Interviewer: What chemical problem does this site on avian (Neognathae) interleukin 34 pose?

Designer: It mixes greasy side chains with charged groups and exposed backbone. A binder has to cover the former without leaving the latter short of water or polar partners.

Interviewer: The target sequence is: MQQGYAAVLCVLAVLGLEAAAPGECELTRLLQDKLQYEMRLQYMKHYFPIDYTVQVQYEEVLRPSNITRLRNGTVSEAALRYLWFHVSSQAVLRIREVLPEKHPSWKYTQELCQLFDALGEEYSKYRQTDVETVVADLVKLIHSAGAESRSKAVRPKALLDNCLKVMRMLYGVPCELGIRMGGPTLGKAGAIQAGPVPHHGTCSLCSGRWEST

The starting 64-residue minibinder is: MNYEEMLKEYEEEIEAARRKAAELRKAGKPERAAEAEYKRAWHRFYSKYSAEDIIEFLDRYREQ

Folding the sequences together gives this model.
Amino acid sequence: MQQGYAAVLCVLAVLGLEAAAPGECELTRLLQDKLQYEMRLQYMKHYFPIDYTVQVQYEEVLRPSNITRLRNGTVSEAALRYLWFHVSSQAVLRIREVLPEKHPSWKYTQELCQLFDALGEEYSKYRQTDVETVVADLVKLIHSAGAESRSKAVRPKALLDNCLKVMRMLYGVPCELGIRMGGPTLGKAGAIQAGPVPHHGTCSLCSGRWEST
Amino acid sequence: MNYEEMLKEYEEEIEAARRKAAELRKAGKPERAAEAEYKRAWHRFYSKYSAEDIIEFLDRYREQ
């Protein structure tokens, strides 16, 4: 009967991806809008002194190649999303801390912080103990590599460039397909209308047990 | 808005902050101390001009 939602979940399962919660997808879409190229360029490069850098811990977590390596290993998508969130939110907080409130980039940075705060609340709704344990072990591994004083100088725009790239790796396909096939804001699923109750979570639809009517 | 006056002040404040931050880092002081020098320089500069003039200045300056 209704096949669009089942097809989305099956594509994600074939790709080894987990569906993201609707609230995470909405917030990462808002973040993507705030992280548009022109905004990153204006607020994180043009309004900073030439060659300005900020010291950020765990910056290597935001590099796409490192995320790919972890994804190909044993680290789940949920753990990678939380790790990305943790590092990105702390990095944006560091940028806000170096800015006085009268700096023209302060409000932009504060709005990013507020979106990350809201995203943190979404994680608390779906958080599981094993996800926290894996992330804690990864954070400890990163800490031990540099001792607590080891941080890296990063240009603010480059930091947000990588933040956006990794965000798209972790939320692009899982959220884009879900929105198109029947998210809360109405995706057009072609002639196949998902029932009025789409829901997310553990994917079981590849087995044909989707409960459409 | 006097762009040449603003440019001179901005470059003097930022360069002084850069030099002090470098001295603090060389002395092994916390990174927070070095960052505070930039924050003070920014505060001094921004308190002298309207928000409109600051944005106009930075937009022209960005063409570097």
């Amino acid at each position: 009967m209704q096949q669009g939602y089942a097809a989305v979940l099956c594509v994600l399962a074939v790709l080894g991806l987990e569906a993201a919660a609707p609230g995470e997808c909405e917030l990462t879409r808002l973040l993507q809008d705030k992280l548009q190229y022109e905004m990153r360029l204006q607020y994180m490069k043009h309004y900073f002194p030439i060659d300005y850098t900020v010291q950020v811990q765990y910056e290597e977590v935001l590099r796409p190649s490192n995320i790919t390596r972890l994804r190909n290993g044993t680290v789940s998508e949920a753990a990678l999303r939380y790790l990305w969130f943790h590092v990105s939110s702390q990095a944006v907080l560091r940028i806000r801390e170096v800015l006085p409130e009268k700096h023209p980039s302060w409000k932009y940075t504060q709005e990013l912080c507020q979106l990350f705060d809201a995203l943190g609340e979404e994680y608390s709704k779906y958080r599981q103990t094993d996800v926290e344990t894996v992330v804690a072990d990864l954070v400890k591994l990163i800490h031990s590599a540099g001792a607590e004083s080891r941080s890296k100088a990063v240009r603010p725009k480059a930091l947000l460039d990588n933040c956006l790239k990794v965000m798209r790796m972790l939320y692009g396909v899982p959220c884009e397909l879900g929105i198109r096939m029947g998210g809360p804001t109405l995706g057009k699923a072609g002639a196949i209308q998902a029932g009025p109750v789409p829901h997310h979570g553990t994917c079981s639809l590849c087995s044909g047990r989707w409960e459409s009517t | 808005m006097n762009y040449e006056e603003m440019l001179k002040e901005y470059e003097e404040e930022i360069e002084a902050a850069r030099r002090k931050a470098a001295e603090l880092r060389k002395a092994g002081k916390p990174e927070r101390a070095a960052e505070a020098e930039y924050k003070r320089a920014w505060h001094r500069f921004y308190s002298k001009y309207s928000a409109e003039d600051i944005i106009e200045f930075l937009d022209r300056y960005r063409e570097q």

What kind of evidence is there?

Designer: Every structure and binding change is computed, with none confirmed by measurement. Each variant is compared with the parent sequence, the best design so far.

Interviewer: Does the binder's E31S variant hold the target more tightly?

Designer: Seemingly not; its predicted grip loosens. Binder Glu31 rests against target Gln55. Serine may be too short to reach, though the variant cannot be placed reliably.

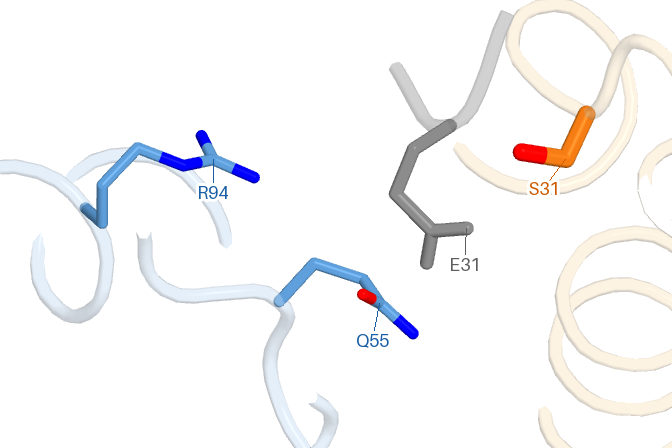
E31S laid onto the parent's pose near target Gln55 and Arg94, with the old side chain gray, the new orange and target residues blue. Each close-up shows one of several predicted models, with close polar atoms joined by dashes; the text goes by what most predictions agree on, which may be fewer bonds.

Interviewer: Do W42E and Y46M together make the binder stick better?

Designer: No, predicted binding worsens. Binder Trp42 covers target Phe48, Pro49, Tyr52, Val98, Leu99, Pro100 and His103; glutamate keeps only Pro100. Binder Met46 trades tyrosine's hydrogen bond to target His103 for a backbone one with Lys102. Uncovering the greasy patch probably hurts.

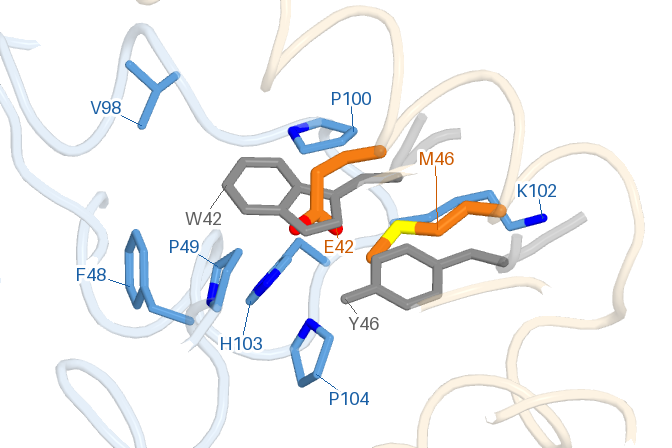
W42E and Y46M near target Pro49, Pro100, Lys102 and His103.

Interviewer: Does W42E alone strengthen the hold?

Designer: No, modelled binding gets far weaker, with no dependable pose. A charge probably suits that hydrophobic patch poorly, and binder Met46 apparently softens the damage in the double variant.

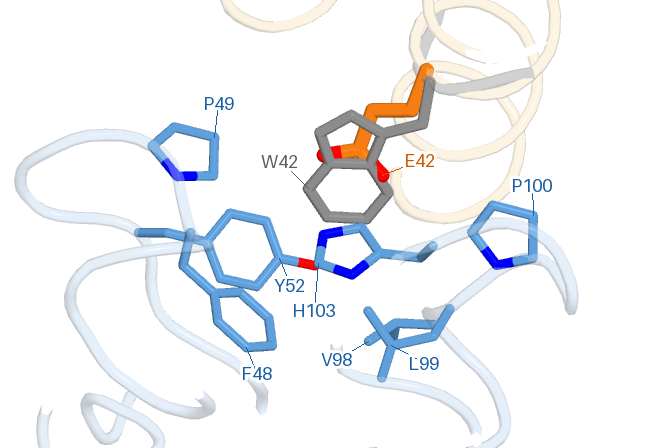
W42E laid onto the parent's pose near target Phe48, Pro49 and Val98.

Interviewer: Does the W42F variant hold on more tightly?

Designer: Seemingly yes, by prediction, so it becomes the parent sequence. Binder Phe42 keeps target Pro49, Val98, Leu99 and Pro100, while binder Lys39 gains a hydrogen bond to target Glu97's backbone. The smaller ring touches less but may seat more comfortably.

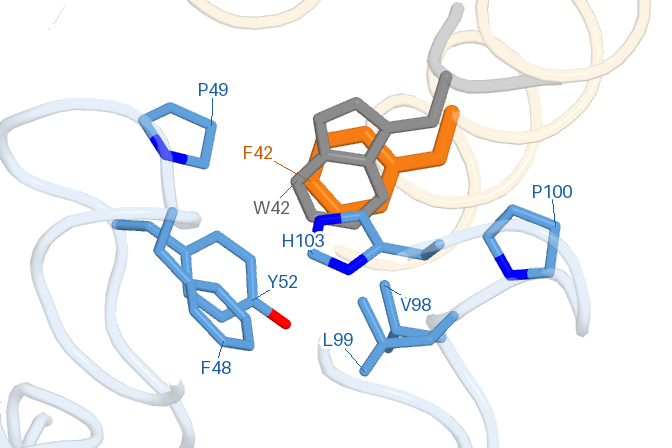
W42F among target Pro49, Val98, Leu99 and Pro100.

Interviewer: Does E31R make it stick better?

Designer: No, predicted binding is far worse. Arginine still lies against target Gln55, so lost packing is no explanation. Reversing the charge near target Arg94 and Lys152 may be the cost.

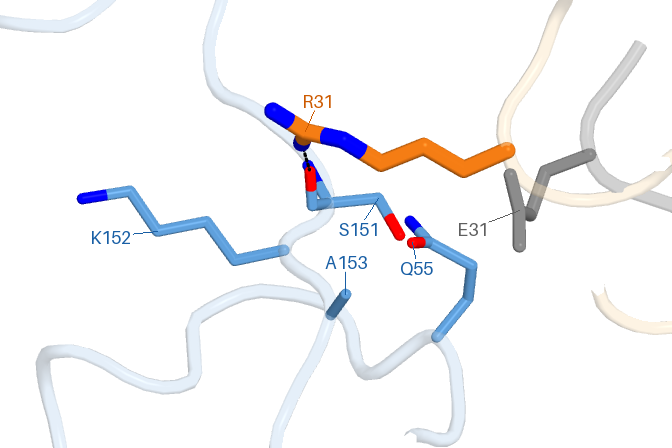
E31R near target Gln55, Ser151 and Lys152.

Interviewer: Does D59L strengthen the hold?

Designer: No, computed binding gets much weaker. Binder Asp59 hydrogen-bonds to target Tyr47, which leucine only grazes, and binder Lys39 loses its bond to target Glu97. This spot may prefer a polar side chain.

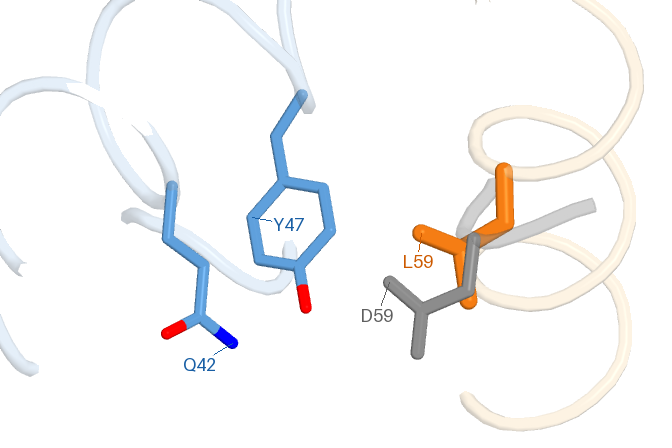
D59L beside target Gln42 and Tyr47.

Interviewer: Does the Y46Q variant grip more tightly?

Designer: Seemingly not; its predicted grip loosens greatly. Binder Tyr46 lies on target Pro100 and His103, with a backbone hydrogen bond to Lys102. Glutamine merely brushes that loop, the binder shifts, and its Tyr49 and Ile54 lose target Lys102. The ring probably braces this region.

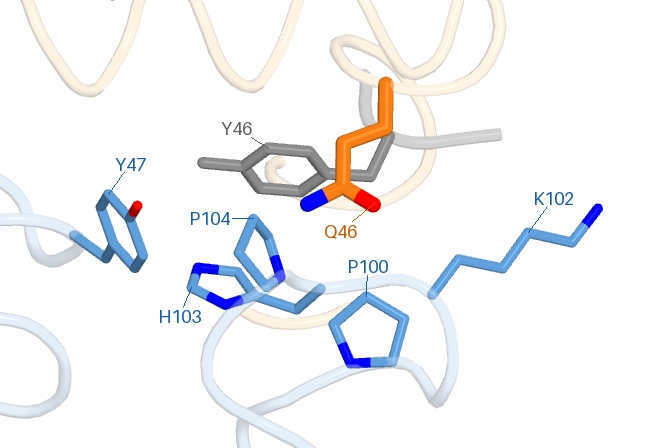
Y46Q near target Pro100, Lys102, His103 and Pro104.

Interviewer: Does K39R make the binder stick better?

Designer: No, it makes predicted binding worse. Both side chains hydrogen-bond to target Glu97's backbone and touch Val98, so the contacts leave this unexplained.

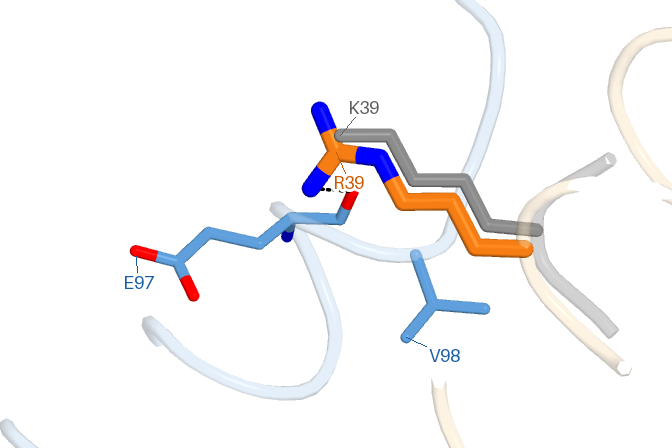
K39R beside target Glu97 and Val98.

Interviewer: Does D59I strengthen binding?

Designer: No, binding is expected to weaken. Isoleucine gives up the hydrogen bond to target Tyr47 and scarcely meets it, although binder Ser47 gains a backbone bond with target Lys102. As with leucine, a hydrocarbon seems ill suited here.

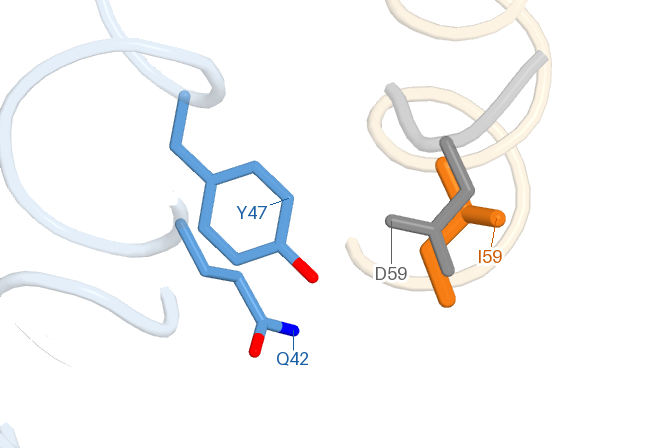
D59I beside target Gln42 and Tyr47.

Interviewer: Does the F42L variant hold on more tightly?

Designer: Seemingly not; the modelled grip loosens sharply. Leucine keeps target Pro49 but loses Val98, Leu99 and Pro100. Being greasy appears insufficient; spanning this patch may take a broad, flat ring.

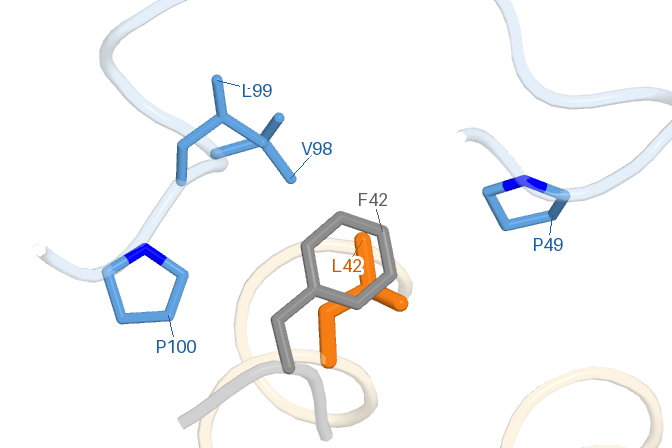
F42L among target Pro49, Val98, Leu99 and Pro100.

Interviewer: Do Y38F and F42Q make it stick better?

Designer: No, predicted binding is far worse, and no reliable pose emerges. In the parent, binder Tyr38 leans on target Tyr52 and binder Phe42 covers the hydrophobic patch. Losing the latter ring is a plausible cause, but the effect of removing tyrosine's hydroxyl cannot be separated.

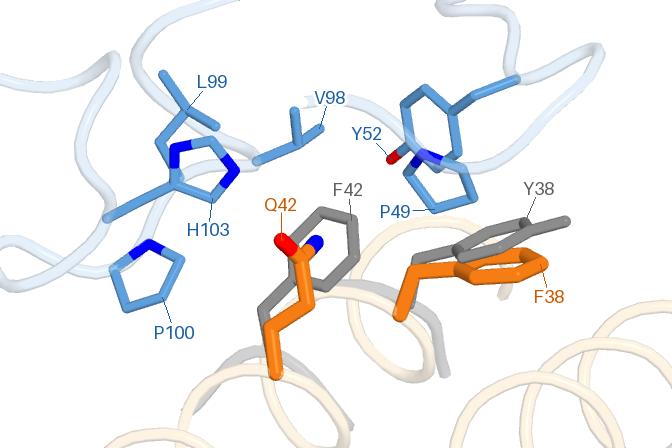
Y38F and F42Q near target Pro49, Tyr52 and Val98.

Interviewer: Does F42I strengthen the hold?

Designer: No, computed binding gets weaker. Isoleucine only skims target Val98 and Pro100. Binder Glu35 and His43 gain hydrogen bonds to the backbone of target Gln55 and Val98 respectively, apparently too little to replace the ring.

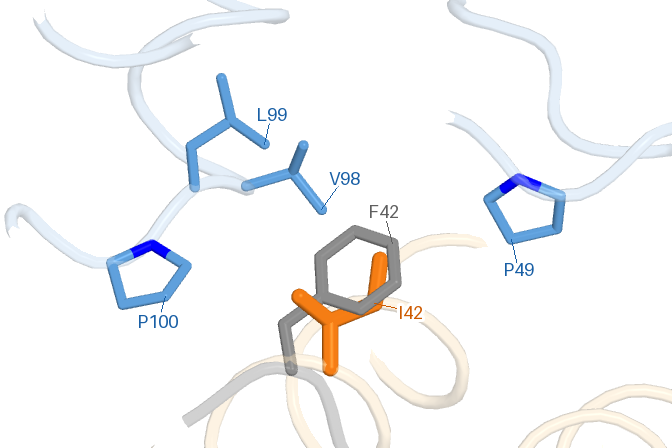
F42I among target Pro49, Val98, Leu99 and Pro100.

Interviewer: Does the variant with I54E and R62W grip more tightly?

Designer: Seemingly not; its predicted grip stays similar, so neither is kept. Binder Trp62 retains arginine's contact with target His46 and adds a hydrogen bond to its backbone. Binder Glu54 keeps target Pro104 but loses Lys102. Gains and losses may cancel.

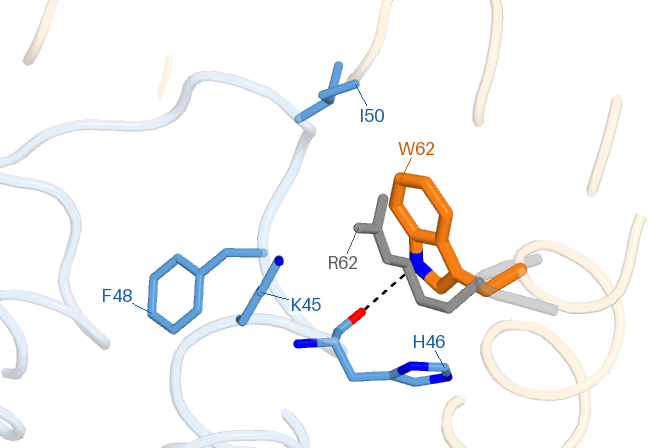
R62W near target Lys45, His46 and Phe48.

Interviewer: Do R25N and D59N make the binder stick better?

Designer: Yes, predicted binding improves, and both join the parent sequence. Binder Asn25 drops a faint contact with target Thr53, and binder Asn59 only brushes target Tyr47, where aspartate hydrogen-bonds. Elsewhere, binder Glu31 gains a hydrogen bond to target Ser151, and binder Ser47 a backbone one with target Lys102. The benefit may be indirect, and neither mutation can be credited alone.

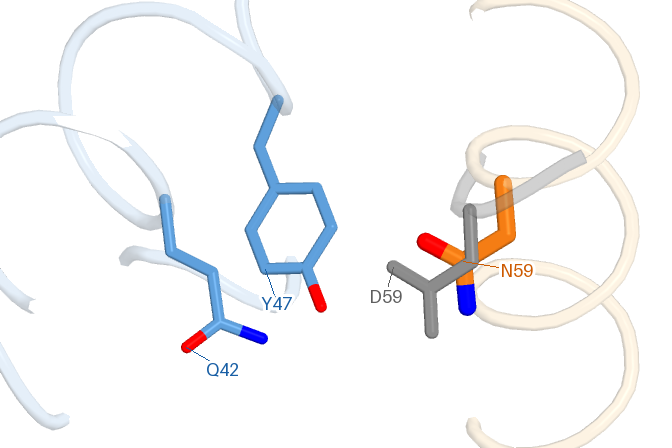
D59N beside target Gln42 and Tyr47.

Interviewer: Do Y46E and S50W strengthen the hold?

Designer: No, modelled binding gets far weaker, with no trustworthy placement. The parent's Tyr46 covers target Pro100 and His103, while its Ser50 hardly reaches target Lys102. Losing the tyrosine ring, adding tryptophan's bulk, or both could be responsible.

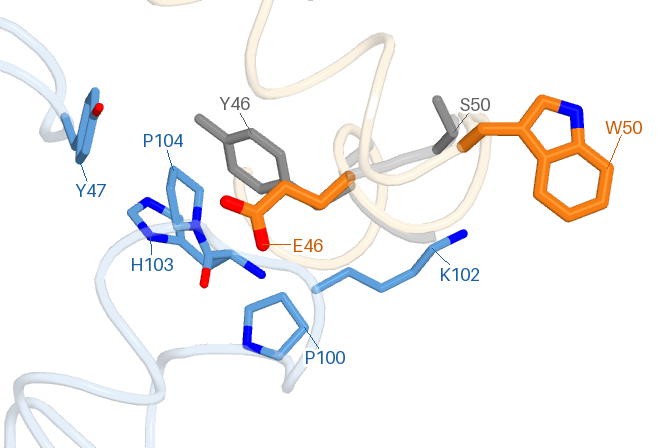
Y46E and S50W laid onto the parent's pose near target Pro100, Lys102 and His103.

Interviewer: Does the I14F variant hold on more tightly?

Designer: Seemingly yes, in the prediction, and it is carried forward. Binder Phe14 meets target Pro49 as isoleucine does, but binder Tyr10 now joins it, and binder Phe42 reaches target His103. Aromatic faces pack well against proline, which may explain the gain.

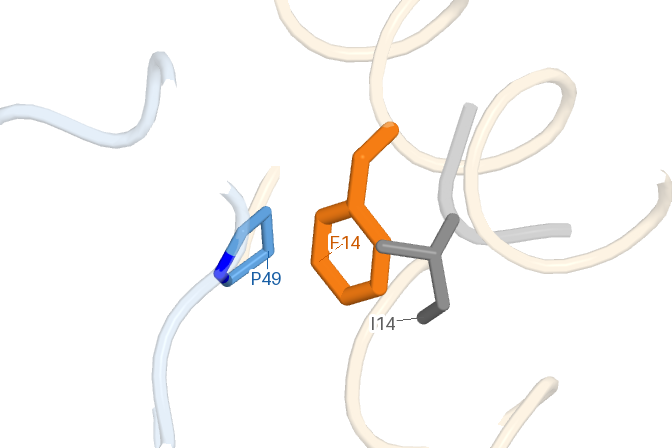
I14F beside target Pro49.

Interviewer: Does Y61R make it stick better?

Designer: Yes, it improves predicted binding and is kept. Binder Tyr61 touches target Pro49 and hydrogen-bonds to Ile50's backbone; arginine bonds to target His46's backbone instead. Binder Arg18 and His43 gain contacts with target Asp51 and Leu99 respectively, and binder Glu15 no longer sits close to the like-charged Asp51. These changes may outweigh losses that include binder Arg32's salt bridge with target Glu97.

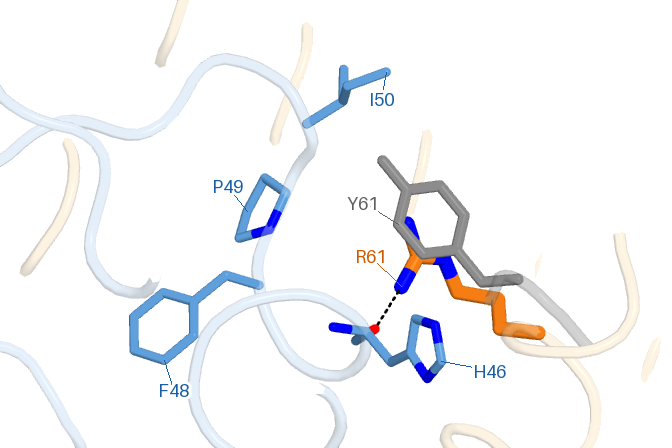
Y61R near target His46, Pro49 and Ile50.

Interviewer: Which design comes out best overall?

Designer: The one carrying I14F, R25N, W42F, D59N and Y61R, predicted to bind far better than the start, with a confidently modelled interface. Its sequence is: MNYEEMLKEYEEEFEAARRKAAELNKAGKPERAAEAEYKRAFHRFYSKYSAEDIIEFLNRRREQ

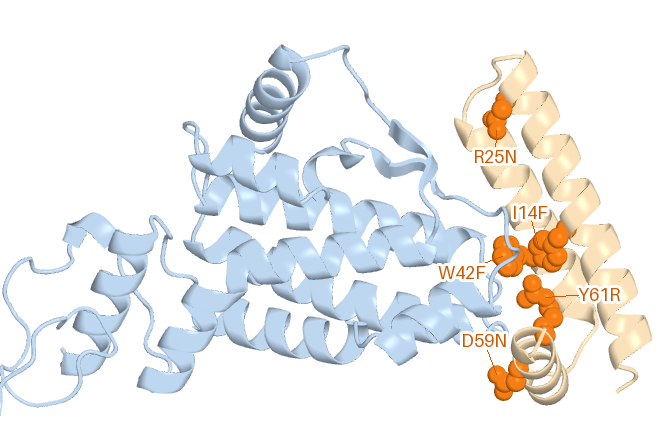
The final complex, with the target pale blue, the binder pale orange and side chains that differ from the start as orange spheres.

Interviewer: So what does this target want from a binder?

Designer: The predictions favor an aromatic center. Binder Phe42 spans the patch around target Pro49, Val98, Leu99 and Pro100, faring better than tryptophan, while the aliphatic and polar replacements fare worse. Binder Tyr46 covers target Pro100 and His103, and binder Phe14 adds a ring against target Pro49.

Around that center, they favor polar side chains: binder Glu31 by target Gln55 and Ser151, binder Lys39 by target Glu97, and binder Arg61 at target His46's backbone. Binder Asn59, introduced only alongside Asn25, hydrogen-bonds to target Tyr47 in the final model. Binder Glu35's salt bridge to target Arg94 and binder Leu58's packing against target Tyr47 and Pro104 also persist, though no variant probes them.

On the binder, the predictions argue against removing the rings at 42 and 46, placing leucine or isoleucine at 59, shortening Glu31 or reversing its charge, and assuming arginine can stand in for Lys39.